Sequence edits in a minibinder against an archaeal L-threonylcarbamoyladenylate synthase

The target is L-threonylcarbamoyladenylate synthase from Candidatus Pacearchaeota, possibly a single domain of the protein. The site includes the loop around P59, the segment from L113 to G117, the helix carrying F83 and the C-terminal stretch from K174 to R191, and it mixes nonpolar side chains with many lysines and arginines.

Target sequence: MMIKFSEIDSSEKKRIISEMQKGKIFIYPTDTIYGIGCDASNDESVRKIRELKKREKMPFSVIVPSKAWLYENCEINSRSRIFIEKLPGPFTYLFKLRKAGRKKISENLIPGLSTLGIRIPNHPFTEIIAEFGKPFVTTSVNLSGKPFIKKISEIPDEFRKKCIIIDAGQIKGKPSLLIDITGKMPKILKR

Starting binder, 93 residues: MNIKEFAEILFEKFFGDDEDGDEDGEFYAEFYSEELEEELDDDEYIIQILENYAKVLKLFFEDLNEEGDEDAEEDLEDIEEMLELIELLKEQQ

Predicted starting complex, target first:
Amino acid sequence: MMIKFSEIDSSEKKRIISEMQKGKIFIYPTDTIYGIGCDASNDESVRKIRELKKREKMPFSVIVPSKAWLYENCEINSRSRIFIEKLPGPFTYLFKLRKAGRKKISENLIPGLSTLGIRIPNHPFTEIIAEFGKPFVTTSVNLSGKPFIKKISEIPDEFRKKCIIIDAGQIKGKPSLLIDITGKMPKILKR
Amino acid sequence: MNIKEFAEILFEKFFGDDEDGDEDGEFYAEFYSEELEEELDDDEYIIQILENYAKVLKLFFEDLNEEGDEDAEEDLEDIEEMLELIELLKEQQ
């Protein structure tokens, strides 16, 4: 099923949120690249994304519905507040989850980890995710080892059969790196 | 100097000790480096990442300077120099 982003009215938004609540998998626009995701608390849906990407152990990031979610569910100090104030934006930050926050996401999302990559994209589709009101998985649309998509015509056939597609045309952005803000200094996480 | 040599110098200067941050970080670093292998060989992407990181550091040290941290002013000057160099590199693309 394909939905043009420019044609989403209030009734279509309610239908999209209803499908999110059912654990459906979406390909959707962000301010960087297209993402693939689902309700981050839905274990079956997270497992299906992992199967599609052929990535058994890769931790997935999430979009959270608000900055309030961060304050309620993550370990926050005076320094991490600085980075939260820069959201929404094209940033992915590593947060350490409080026990309550860990319970709000699938065990399969970050297997064996206590930290989570989190975004609040600067894109109108993020407002729909905010209204959904729960963390939403975000990861690149690609098979393992293949380039990520820039437009919907590049979506692999395996993904088309399994996903609701939100078409926003060509997105020319670049993926962000994950920045660890759990320590004294912010650090880009790369090898 | 090419962009990758420049990036390495900046990462060395502004990365803290490897034990700073959460212990999960090495695991994340491994997967993200693999995921972005082609992008990390792209000068435009490297410049974007350096700029985003420098802007984050600028906000961080501006806050420390307002709190009276005695080293923050020097760190801010270093970051402003880094941002100027990044602008020059962007002009070469």

All structures and effects on binding come from computational prediction and are at best reasonable estimates, not measurements. Every edit is made in the binder, and each candidate is compared with its parent, the best design up to that point.

The first candidate, A29L/E30F in helix 2, is expected to reduce affinity. In the parent, A29 rests against target L189 and K190, while E30 only grazes target R191. The candidate cannot be placed reliably on the target. Leucine may crowd the space that alanine fits, but the loss of the glutamate's charge could also matter.

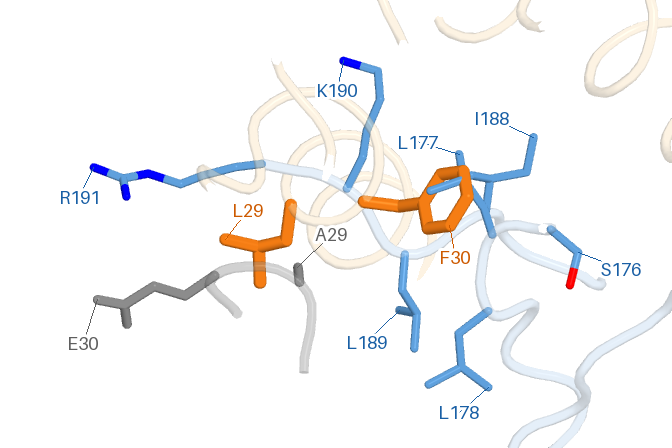
A29L/E30F near target L189, K190 and R191, with the variant laid onto the parent's pose, old side chains in gray, new ones in orange and target residues in blue. Here and below, any dashes link polar atoms that lie close in one sampled model; the text counts only contacts that most of the models share.

Y32H, also in helix 2, is computed to be unfavorable. The parent's tyrosine lies against target L178, and with histidine the binding mode becomes uncertain. The smaller, more polar ring probably covers this leucine less well.

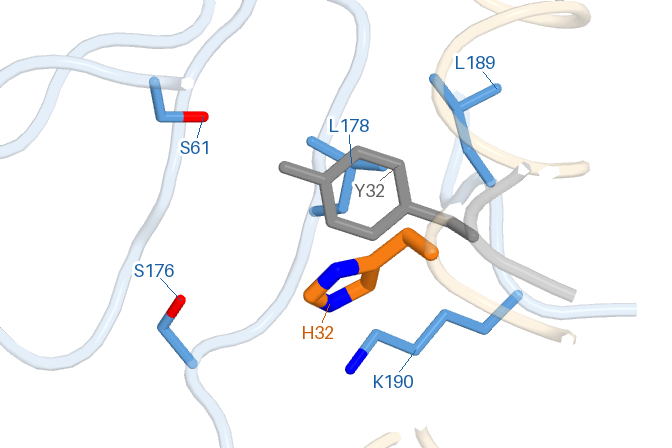
Y32H with target S61, S176 and L178.

With D22E/L36P, computed binding goes down. D22, in the loop before helix 2, forms a salt bridge with target K96 and backbone hydrogen bonds to target D180 and T182. L36, within the helix, touches target P175. No dependable complex emerges for the candidate. Glutamate keeps the charge but lengthens its reach, and proline tends to break helices, so either could be responsible.

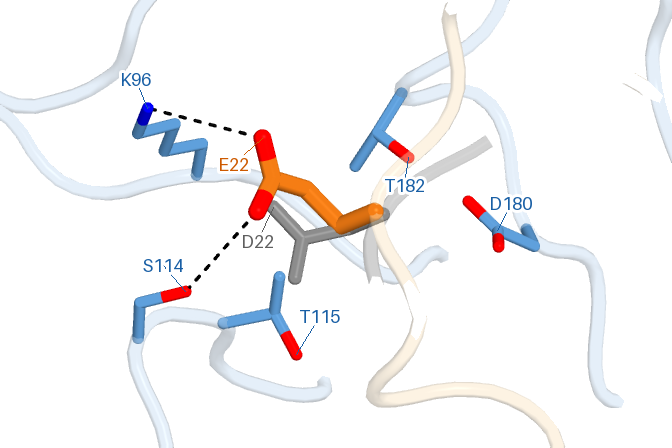
D22E with target K96, T115, D180 and T182.

F31E/D71F leaves predicted affinity about the same. In helix 2, F31 lies across target K57, M58 and P59. Glutamate retains the latter two and adds a salt bridge to target R55, which may offset the lost ring. Position 71, in helix 4, makes no lasting contact with either side chain. The starting design remains the parent.

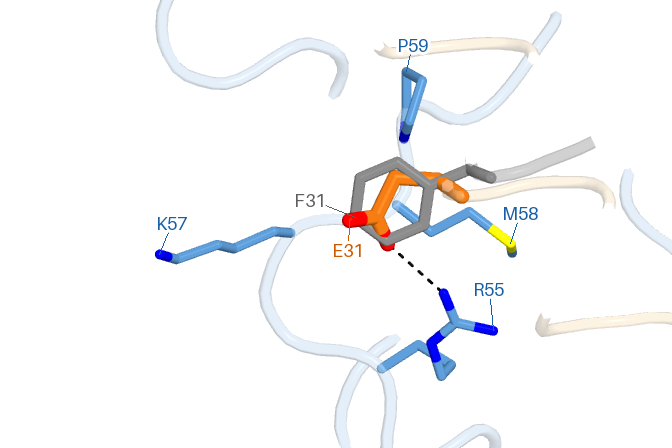
F31E with target R55, K57, M58 and P59.

G16L is predicted to impair binding. This glycine, in the loop after helix 1, has no stable contact with the target, yet replacing it leaves the complex ill defined. Contacts do not explain the result, although the loop may need a backbone shape that glycine adopts more easily.

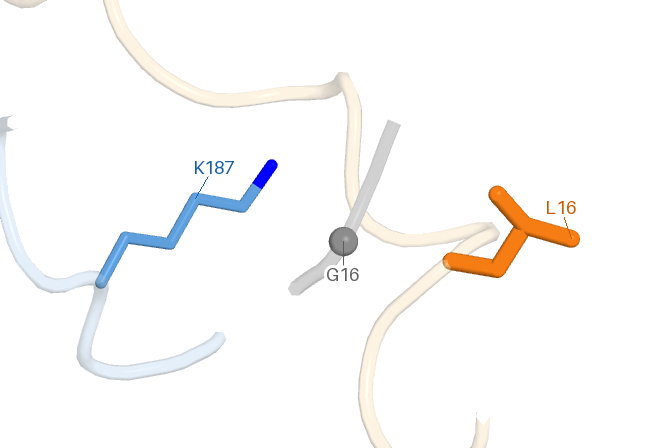
G16L near target K187, with the variant laid onto the parent's pose.

G21M gives a poorer predicted binder. G21 skims target D180, T182 and G183, and sits between binder D20 and D22, both of which hydrogen-bond to the target. The methionine variant has no reliable placement, suggesting that this turn needs flexibility or lacks room for a side chain.

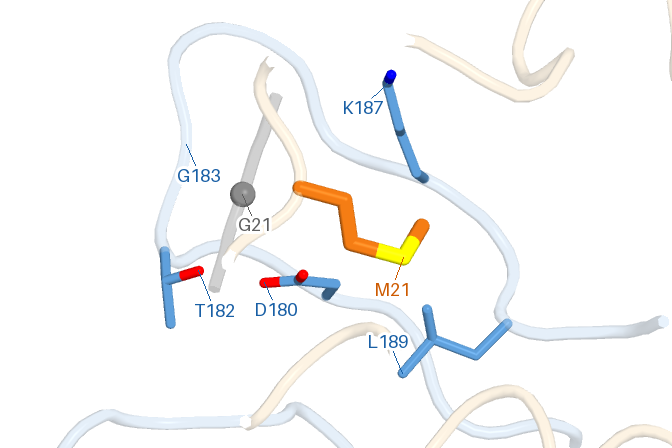
G21M near target D180, T182 and G183, with the variant laid onto the parent's pose.

E39I/D71F is expected to enhance affinity and becomes the parent. In helix 2, E39 touches target F148, whereas I39 meets target L177, a natural partner for a branched hydrocarbon. Position 71 still makes no steady contact. Elsewhere, binder Y32 gains target M58 and a hydrogen bond to the backbone of target P59, and binder Y53 reaches target F91, while binder E35 loses its hydrogen bond to target S140. The contacts point toward I39, but it is not tested alone.

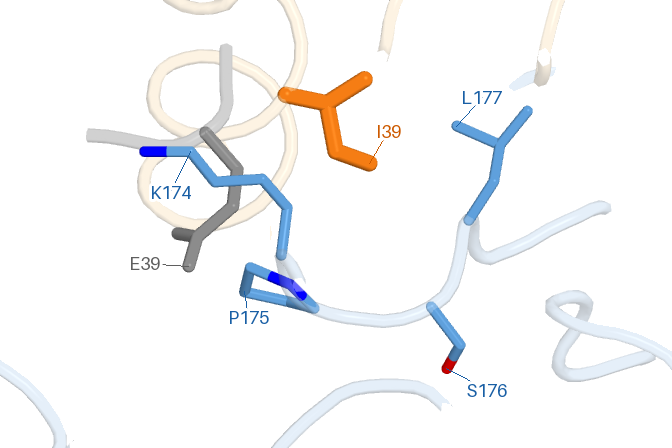
E39I with target K174, P175, S176 and L177, with the old binder laid onto the new pose.

A29K/D63L is computed to be unfavorable. K29 keeps the alanine's contacts with target L189 and K190. In helix 3, L63 extends the aspartate's contact with target I82 to target S78 and R79, so broader contact alone does not ensure a gain. The cost may come from placing lysine beside the target's basic tail, or from a lost hydrogen bond between binder D24 and target S114.

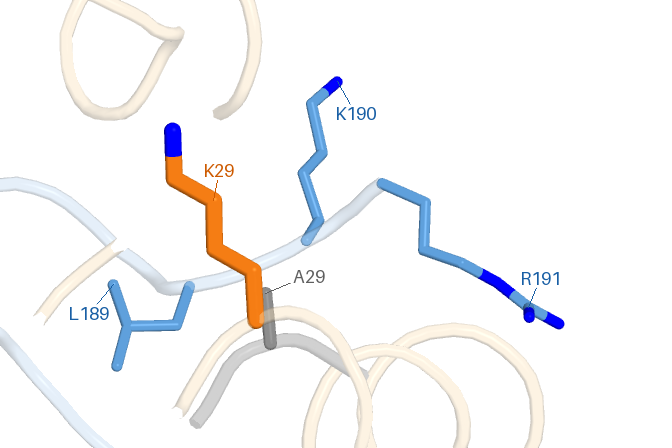
A29K with target L189, K190 and R191.

For F14M/I39V, computed binding goes down sharply. F14, in helix 1, only brushes target P186, and I39 provides the contact with target L177. The candidate's position on the target is unresolved. Valine may fall short of the leucine, or methionine may support the binder's fold less well than phenylalanine.

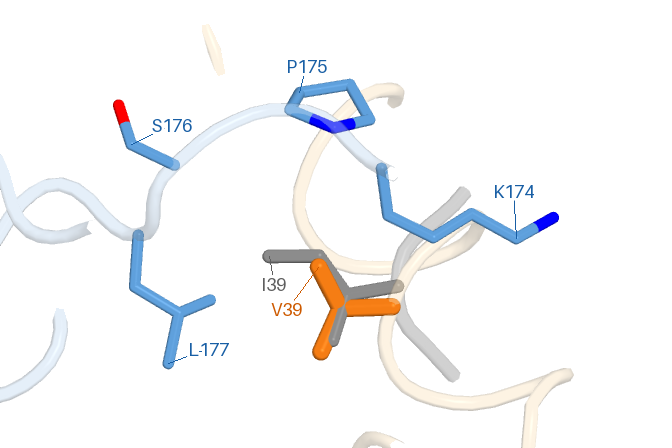
I39V with target K174, P175, S176 and L177.

E35P/V56A is a much poorer predicted binder. In the parent, E35 of helix 2 touches target P175, and V56 of helix 3 sits against target F83 and K86. No trustworthy arrangement is found after the edits. Proline could distort helix 2, and alanine would leave less nonpolar surface against target F83, but the two effects cannot be separated.

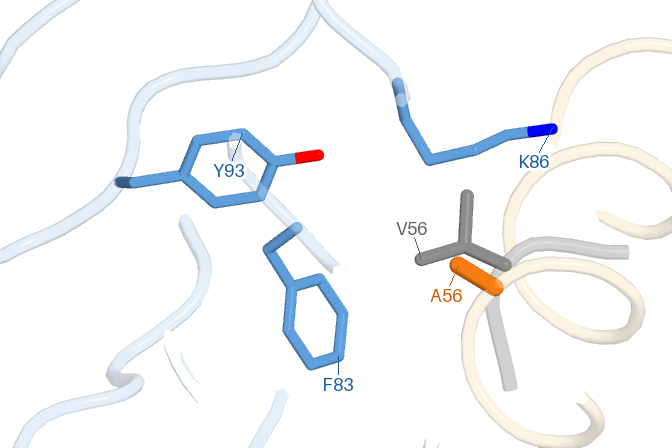
V56A with target F83, K86 and Y93.

D22W/S33E is expected to reduce affinity greatly. The parent's loop residue D22 pairs with target K96, and S33 in helix 2 hydrogen-bonds to the backbone of target R191. The candidate has no well-defined complex. Tryptophan cannot form the salt bridge, and glutamate cannot donate a hydrogen bond as serine does. Both replacements of D22 accompany losses, though each comes with another edit.

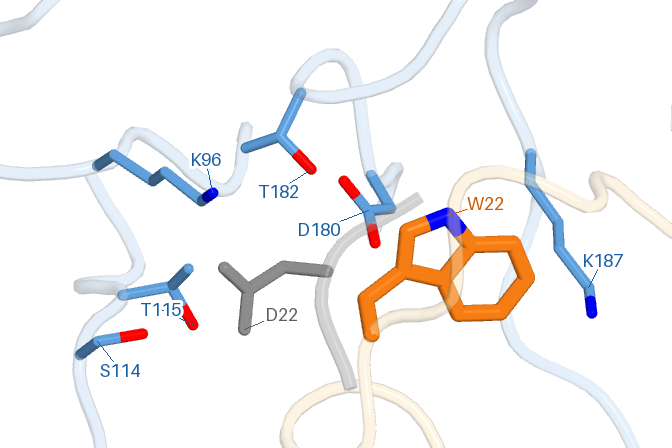
D22W with target K96, T115, D180 and T182.

Y28H is predicted to impair binding severely. From helix 2, Y28 nestles among target P59, L94, L113, T115 and L178 and hydrogen-bonds to the backbone of T115. This edit alone makes the binding mode uncertain. Histidine is probably too short and polar to fill the pocket while reaching the same backbone partner.

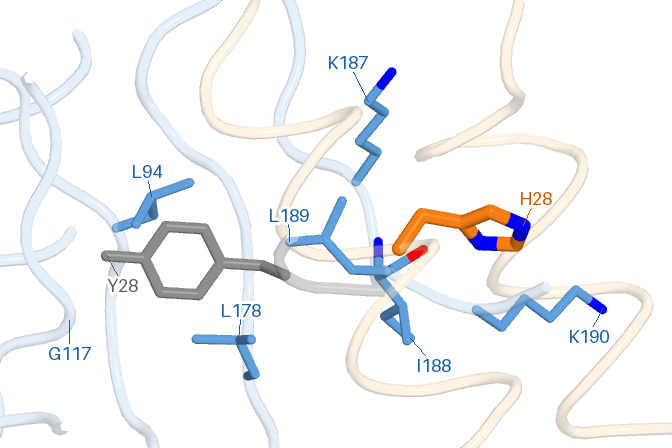
Y28H near target L94, G117 and L178, with the variant laid onto the parent's pose.

F15H/E30M is computed to be strongly unfavorable. F15, just after helix 1, leans on target I188 and K190, while E30 in helix 2 lies at the edge of target R191. The candidate cannot be positioned with confidence. A polar ring may sit poorly beside the isoleucine. Alternatively, the charge at position 30 may matter, since E30F also belongs to an unfavorable pair.

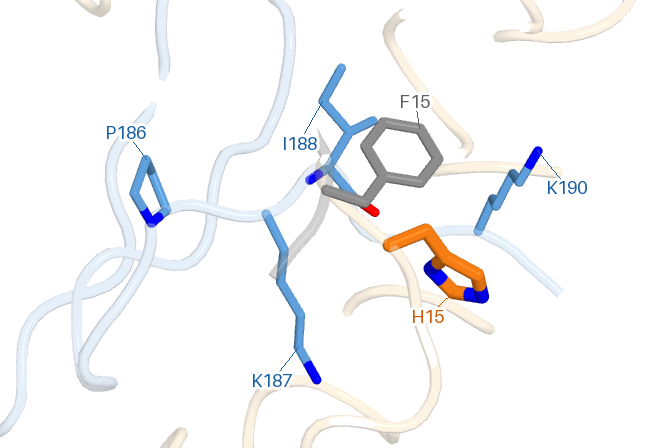
F15H near target P186, K187, I188 and K190, with the variant laid onto the parent's pose.

With G25Q/F31E, both in helix 2, computed binding goes down steeply. G25 makes glancing contact with target L189, F31 covers target K57, M58 and P59, and the edited binder finds no clear placement. Because F31E is tolerated in the earlier pair, crowding by glutamine is the likelier cause, though that comparison involves a different parent.

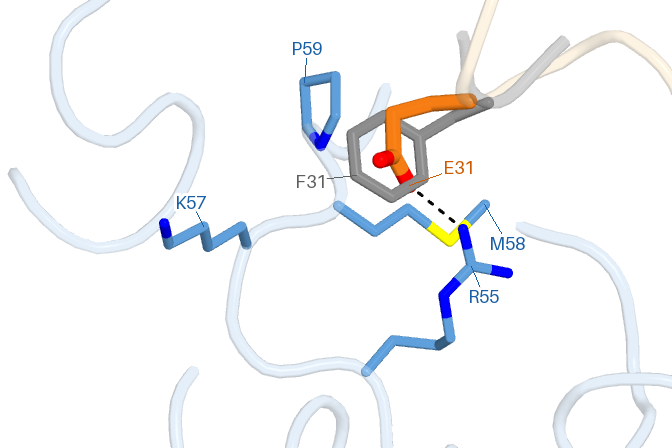
F31E with target R55, K57, M58 and P59.

F15A/D63V is expected to enhance affinity greatly and is carried forward. A15 gives up the ring's contacts with target I188 and K190 and only skirts target M185, P186 and K187, while binder F11 gains target L177. Removing bulk, which histidine would largely retain, may let helix 1 settle differently. In helix 3, V63 keeps the contact with target I82 and suits it chemically better than aspartate. Neither edit can take sole credit. The hydrogen bond from binder D24 to target S114 is lost here too, which weakens it as an explanation for A29K/D63L.

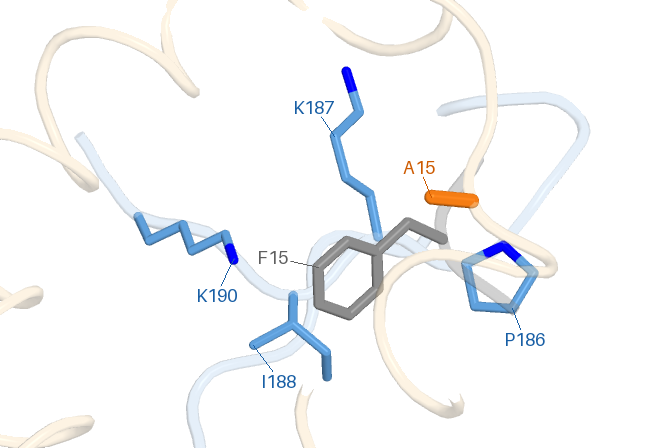
F15A with target P186, K187, I188 and K190.

L59E/L64A, in helix 3, makes little difference to computed binding, and the parent is retained. E59 turns the leucine's contact with target K86 into a salt bridge but comes close to the like-charged target E85. A64 largely withdraws from target R79, which now pairs with binder D69. Hydrogen bonds from binder D17 and Y45 to the target also disappear, and the gains and losses seem to cancel.

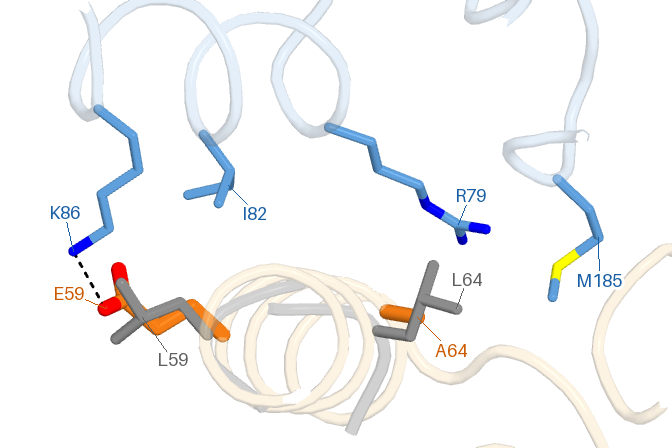
L59E/L64A with target R79, I82, K86 and M185.

V56I is predicted to improve binding and is kept. Like valine, the isoleucine in helix 3 contacts target F83 and K86, but it also reaches target F91. Its extra carbon plausibly fills space beside these aromatic rings, consistent with the loss seen for the pair containing V56A.

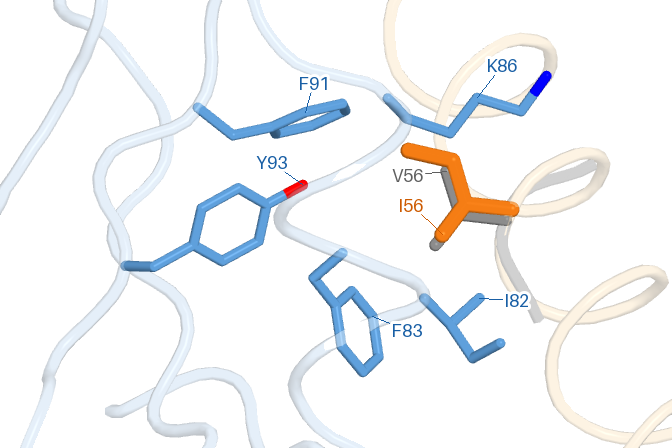
V56I with target F83, K86 and F91.

The best design overall carries F15A/E39I/V56I/D63V/D71F. It is a far better predicted binder than the starting design, and its interface is modelled with confidence.

Final binder: MNIKEFAEILFEKFAGDDEDGDEDGEFYAEFYSEELEEILDDDEYIIQILENYAKILKLFFEVLNEEGDEFAEEDLEDIEEMLELIELLKEQQ

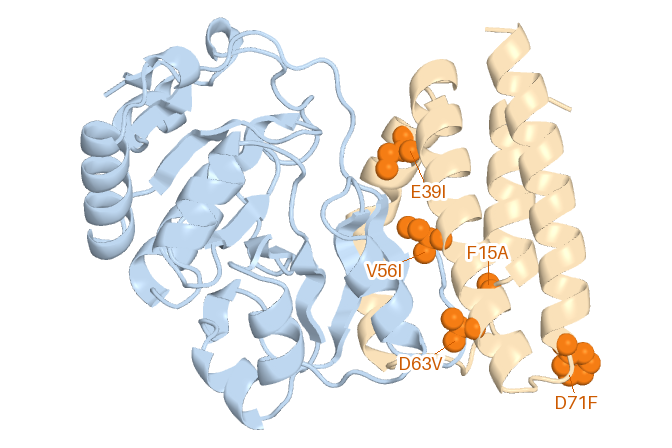
The whole final complex, with the target in pale blue, the binder in pale orange and side chains that differ from the start as orange spheres.

The predictions favor a binder that holds tyrosines at 28 and 32, the former in the pocket around target L94 and L178 and the latter against target M58 and L178, each with a hydrogen bond to target backbone. They favor isoleucine at 56, against target F83 and F91. With less certainty, because the evidence comes from paired edits, they favor isoleucine at 39 beside target L177, valine at 63 beside target I82 and alanine at 15. The modelled interface also includes binder F11, F27, Y53 and F60 on nonpolar surfaces, and the aspartates at 20, 22 and 24, which supply hydrogen bonds and the salt bridge to target K96.

The predictions argue against histidine in place of either tyrosine and against bulky replacements for the glycines at 16 and 21. More tentatively, they disfavor larger residues at 22, 25 and 29, smaller ones at 39 and 56, loss of the glutamate at 30 and prolines in helix 2. Although the site is rich in basic residues, the candidates that add salt bridges from positions 31 and 59 bring no net predicted gain, and close nonpolar fit appears to count for more.